# A nanobody interface with the toxin HicA

Target, the bacterial toxin HicA: MNIDGLKNPKNVKFEDLLKICIHYFGKPRITGSHHIFKTPWKGDPRINIQKDGKMAKPYQVKMVLRALEKLEEKHGS

Starting nanobody (VHH): QLQLVESGGGLVQAGGSMRLSCAASRNIDPLLIGWHRQAPGKQRELVAKIVNRGTKYADSVKGRFTISRDNTKNTVYLQMNSLKVEDTAVYYCAAFDAIEAETYWGQGTQVTVSS

Backbone model:
């Protein structure tokens, strides 16, 4: 799974972000337009993503990137 | 349930090479995997881990050790080159599954580097 594209948050398709989140965090809870993922920690960063057309919202992409970095730093060992 | 089994340890002379393997009981692609070691009288320390499709290493092993994986065999490797006596330790494979929020450890494999 290539996540380097998340460093350019304005150029991330929603479907690509969704696949990444499912890969690492499992199935989301869907409420309205929100796709909400459990994380193995309490509090921030939280993972809540929504479509903006075909694209993901840039600030949500940034939050996903922070979550992946936290996951790899604390649990990748 | 995830099971991890390390192999490939043993005796090696300083300057030599050795490859450790960690066989997993299921697909390792979604797992966050690392190698740790514990020398006699010391705490367990991270040696190498796979992050963002990249790798990270302890400073003491950079340039000498390489972590890699083969998802088709559900196996993670630690290639250890230019071994030193201070690399002597029990080496453990660890995997984190974020979906279950569980860390799984292997039983360990002894690496002994003689001068």

Residues are numbered sequentially along each chain, not by an antibody scheme. The structures described here are computed, and so is every verdict on whether a replacement helps or harms binding; nothing is measured.

The site on HicA is largely helical. In the starting model, the binder's CDR1 loop meets target H23, L71 and G76, while CDR2 gathers around target E72. CDR3 lies against a mostly nonpolar patch that includes target F25, P40 and L71, and the framework touches the target's last residue, S77. Each round makes a replacement in the parent sequence, meaning the best design so far, and is compared with it.

## The framework and CDR2 near the target's C-terminus

Round 1 makes the framework replacement G34E, which scores below the parent sequence. The glycine has no steady contact with the target, and the glutamate variant cannot be placed reliably on HicA. A larger, charged side chain may be hard to accommodate here, but no lost contact explains the result.

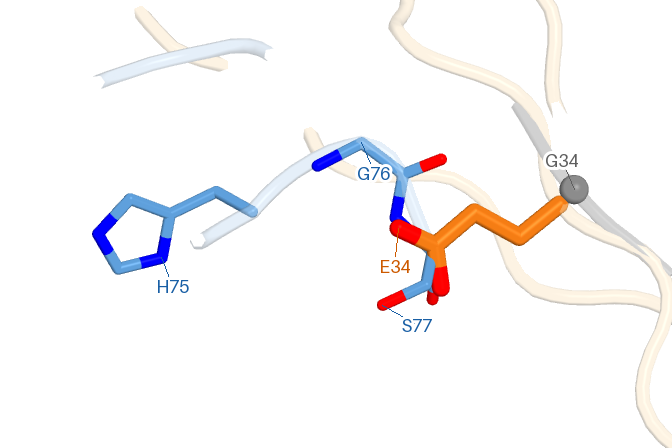
G34E, laid onto the parent's pose near target H75, G76 and S77, with the old side chain gray, the new one orange and target residues blue, as in all close-ups. These views use one predicted model apiece and draw its polar contacts as dashes; the description keeps to bonds found in a majority of the models.

In round 2, K49A in CDR2 also scores below the parent. The lysine hydrogen bonds to the backbone of target E72 and rests against G76. Alanine has neither the reach nor the donor group for this, which may be why the variant's binding mode is uncertain. K49 stays.

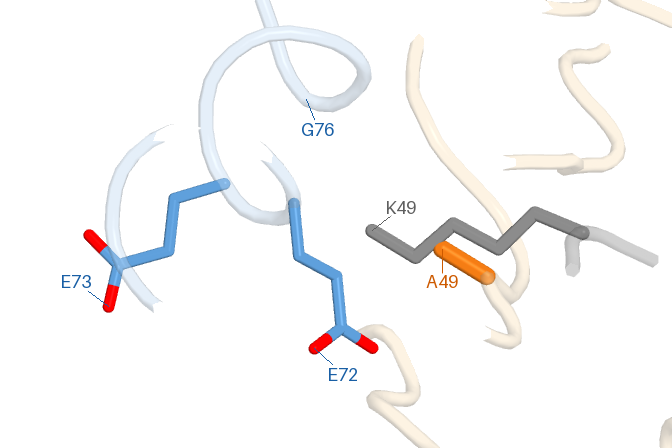
K49A beside target E72, E73 and G76.

## Contacts across the three CDR loops

Round 3 tries P30R in CDR1, and it scores above the parent. Proline and arginine both lie against target H23. Elsewhere, binder A98 gains contact with target P40, and binder H36 loses target S77. The benefit could come from the longer side chain or from freeing the backbone of proline's ring; the contacts do not decide. P30R is carried forward.

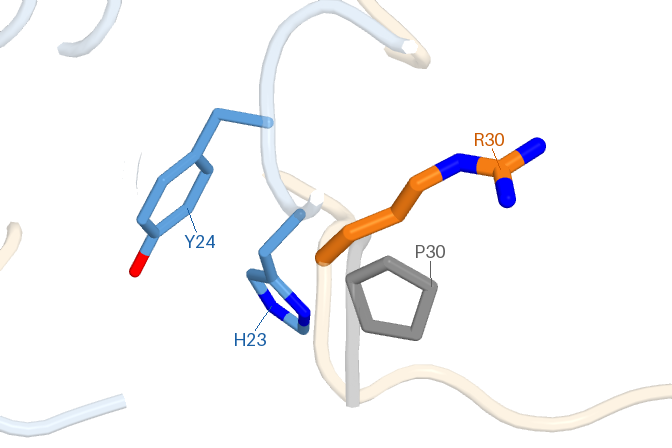
P30R with target H23 and Y24.

F96Y, in CDR3, scores below this new parent in round 4. Here the phenylalanine sits against target P40, L71 and K74, whereas the tyrosine variant has no dependable placement. Tyrosine adds only a hydroxyl, so the patch seems to disfavor the extra polarity or length.

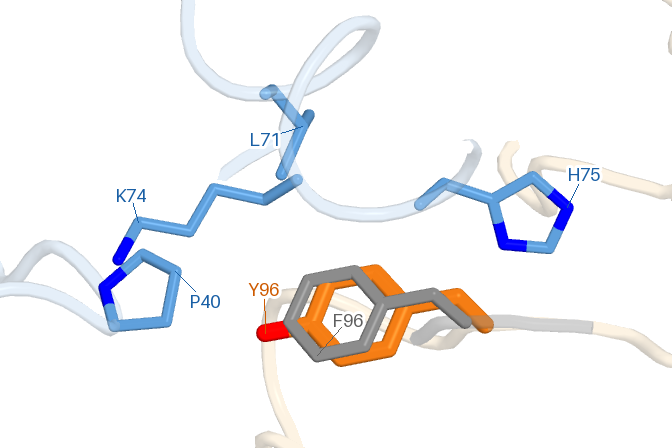
F96Y among target P40, L71, K74 and H75.

Round 5, A98V in CDR3, scores far below the parent. The alanine nestles against target F25, P40 and L71, and with valine the predicted complex becomes unreliable. Both side chains are nonpolar, so the likely problem is too little room for a branched one.

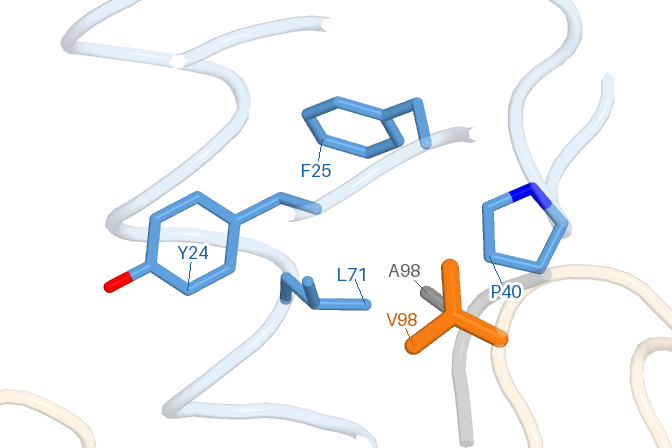
A98V with target Y24, F25, P40 and L71.

With R53Y in CDR2, round 6 scores below the parent. The arginine forms a salt bridge with target D4, although it also lies near the like charge of target K7. Tyrosine instead touches target I3, L65 and E72. That packing apparently does not repay the loss of a charge pair.

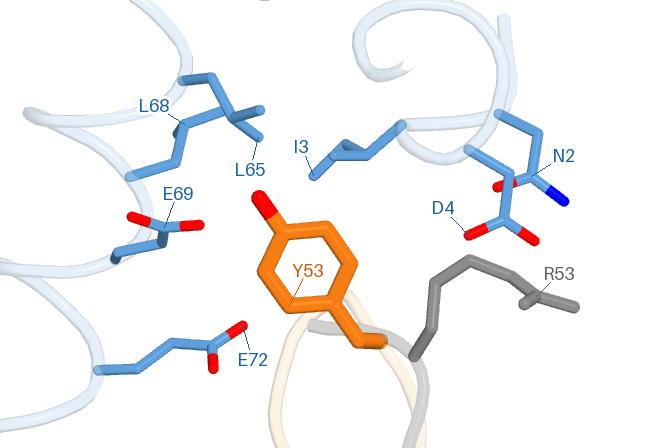
R53Y near target I3, D4, L65, E69 and E72.

Round 7 introduces F96I and scores far below the parent. The ring's contacts with target P40, L71 and K74 give way to an ill-defined complex. Isoleucine is hydrophobic too, which suggests that this position also depends on the size and flat shape of phenylalanine.

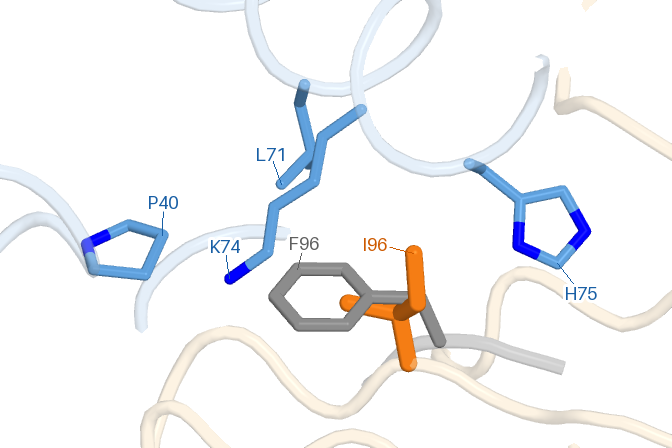
F96I with target P40, L71, K74 and H75.

In round 8, R30G scores far below the parent. Arginine leans on target H23, while the glycine variant cannot be positioned with confidence. Glycine removes the side chain and tends to loosen a loop, and either effect could contribute.

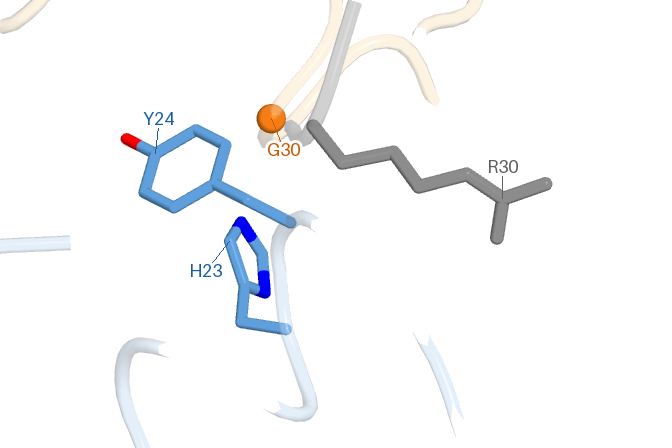
R30G, laid onto the parent's pose, beside target H23 and Y24.

Round 9 changes the adjacent CDR1 residue with D29L, which scores below the parent. Aspartate and leucine alike only graze target H23. Binder R53 gains salt bridges with target E69 and E72, so the contacts do not explain the decline. Attractive new interactions in a model do not guarantee a better design.

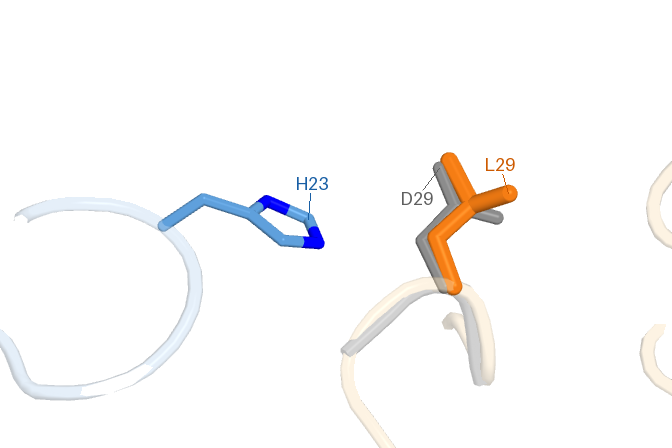
D29L next to target H23.

D29Q, in round 10, likewise scores below the parent. Glutamine makes the same glancing contact with target H23, and binder H36 regains target S77. Both replacements at position 29 remove a negative charge, so aspartate may help through electrostatics or loop shape.

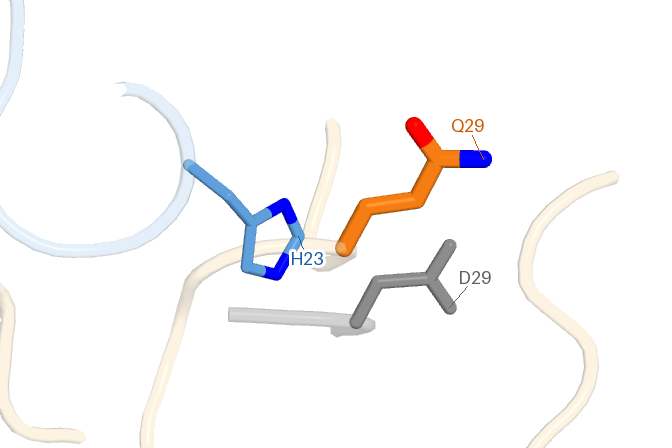
D29Q next to target H23.

Round 11 tests R53T, and the variant scores below the parent. Threonine touches target E72 and hydrogen bonds to it through both side chain and backbone. However, the salt bridge to target D4 is gone, and binder A101 loses contact with target P40. Together with R53Y, this suggests that a positive charge suits these acidic surroundings better than a neutral group does.

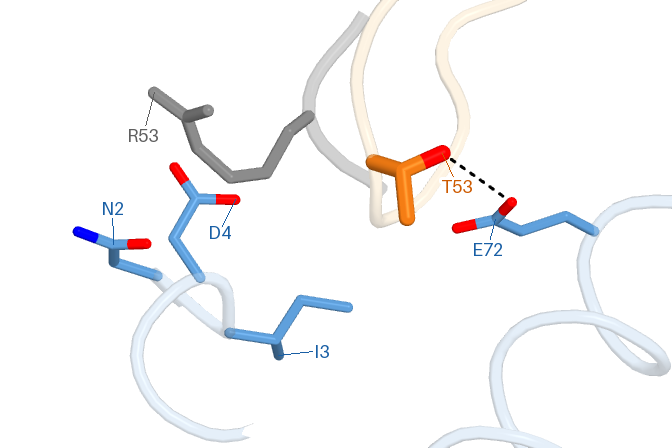
R53T with target N2, I3, D4 and E72.

F96L scores far below the parent in round 12. Phenylalanine covers target P40, L71 and K74, but leucine yields no trustworthy arrangement of the two proteins. Like isoleucine, it seems a poor substitute for the ring. The parent sequence still carries P30R alone.

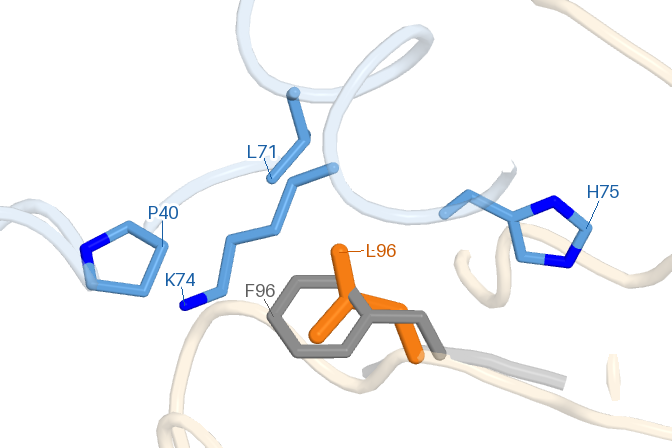
F96L among target P40, L71, K74 and H75.

## CDR2 at the E72 helix, and the other loops

Round 13 makes V51L in CDR2, which scores far above the parent. Valine touches only target E72, while the longer leucine also reaches L71. Other contacts shift: binder R30 adds target Y24, binder L32 moves from target L71 to K74, and binder N52 trades target I3 for a hydrogen bond to the backbone of M1. Binder R53 is also no longer close to the positive charge of target K7.

Better nonpolar packing and less repulsion are both plausible causes, and they cannot be separated here. The parent sequence becomes P30R/V51L.

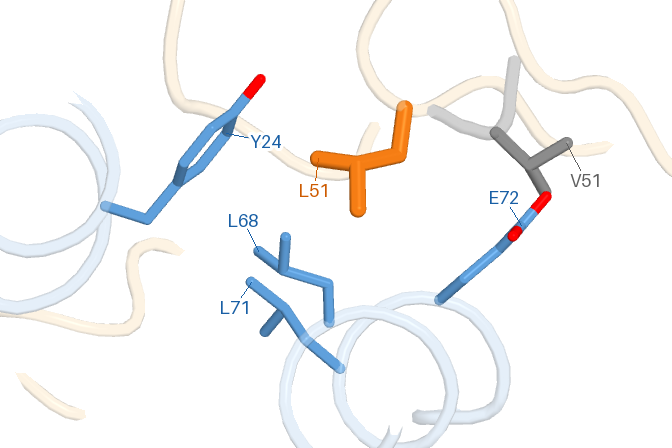
V51L with target Y24, L68, L71 and E72.

Round 14 repeats F96L in this background, and again it scores far below the parent. Phenylalanine still meets target P40, L71 and K74, and the leucine variant's placement remains doubtful. The gain in CDR2 does not appear to make the CDR3 ring dispensable.

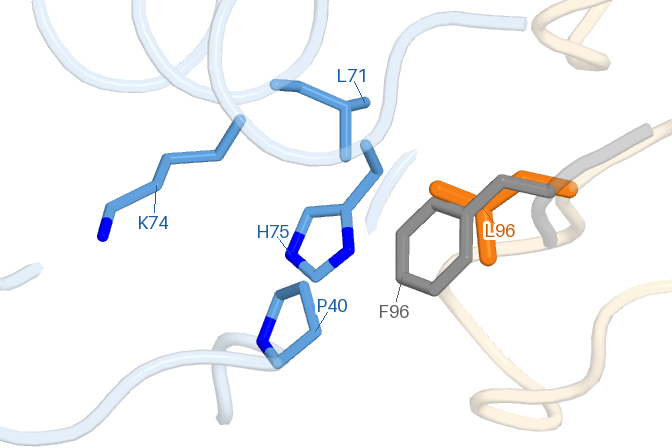
F96L beside target P40, L71, K74 and H75.

In round 15, the CDR2 replacement N52R scores far below the parent. Asparagine hydrogen bonds to the backbone of target M1, whereas arginine leaves the complex unresolved. A long, charged side chain may fit poorly near target I3 and Y24.

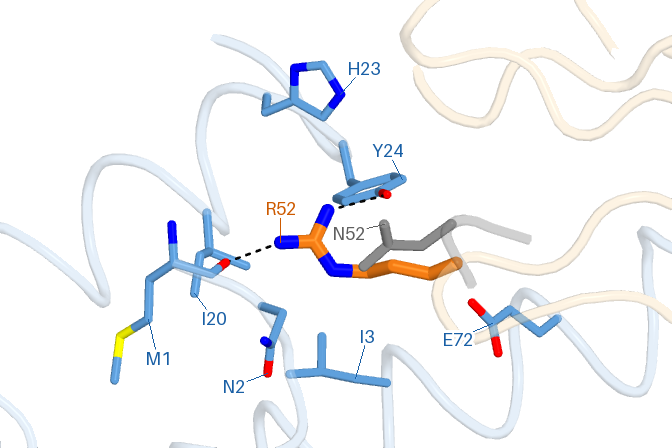
N52R near target M1, I3, H23, Y24 and E72.

R30H, in round 16, also scores far below the parent. Arginine now lies along both target H23 and Y24, and the histidine variant has no convincing fit. Since arginine outranks proline, glycine and histidine, its long arm and flat, charged tip may be what suits these two aromatic rings.

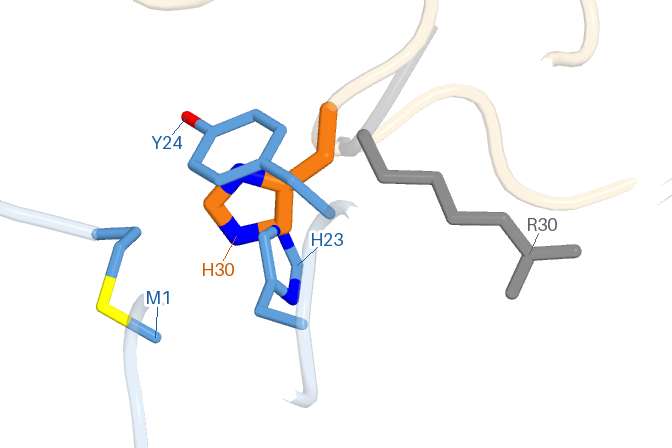
R30H, laid onto the parent's pose, with target M1, H23 and Y24.

Round 17 tries N52F, which scores about level with the parent. In place of the hydrogen bond to target M1, phenylalanine contacts target I3, Y24, L68, L71 and E72, and its backbone hydrogen bonds to E72. Binder L32 returns from target K74 to L71, binder L51 loses target L71, and binder R53 settles against target I3 and D4. The added packing may be offset by the cost of fitting a bulky ring. The parent keeps N52.

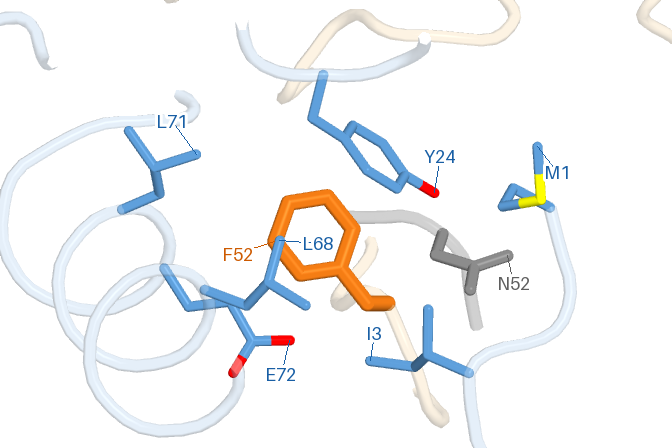
N52F with target M1, I3, Y24, L68, L71 and E72.

With N52I, round 18 scores above the parent. Isoleucine also gives up the bond to target M1, lying against target I3, Y24, L68 and E72 and making a backbone hydrogen bond to E72. Binder L32 and L51 shift as they do with N52F. Binder R53 gains contact with target I3 and exchanges its salt bridge to D4 for one to E69.

This largely nonpolar pocket seems to suit a medium-sized hydrophobic side chain better than a polar, charged or bulkier one, though the changed salt bridge may also contribute. N52I is kept.

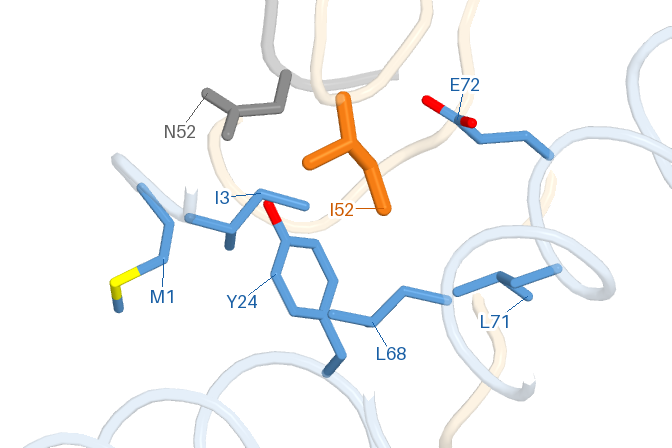
N52I with target M1, I3, Y24, L68, L71 and E72.

## The whole interface

The best design overall is P30R/V51L/N52I. It scores far above the starting nanobody, and its interface is predicted with confidence.

Its sequence: QLQLVESGGGLVQAGGSMRLSCAASRNIDRLLIGWHRQAPGKQRELVAKILIRGTKYADSVKGRFTISRDNTKNTVYLQMNSLKVEDTAVYYCAAFDAIEAETYWGQGTQVTVSS

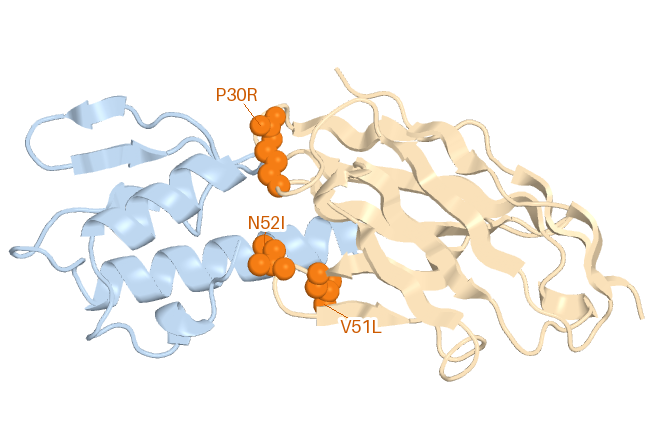
The whole complex, with HicA pale blue, the nanobody pale orange and the side chains of P30R/V51L/N52I as orange spheres.

The predictions favor a binder with closely fitted nonpolar side chains. In CDR2, that means leucine at 51 against the helix bearing target E72, and isoleucine at 52 among target I3, Y24 and L68. In CDR3, it means phenylalanine at 96 over target P40 and L71, with a small alanine at 98 beside target F25. Binder L32, I99 and A101 extend this surface, although no replacement tests them.

Around those contacts, the predictions favor long, positive side chains on the binder: R30 along target H23 and Y24, K49 bonded to the backbone of target E72, and R53 paired with nearby acidic residues, which are target E69 and E72 in the best design. They also favor keeping binder D29 and G34, despite little direct contact.

For predicted binding, the most costly choices are an aliphatic side chain at 96, valine at 98, arginine at 52, and glycine or histidine at 30. Tyrosine at 96, glutamate at 34 and the neutral replacements tried at 29, 49 and 53 cost less, but the predictions disfavor them too.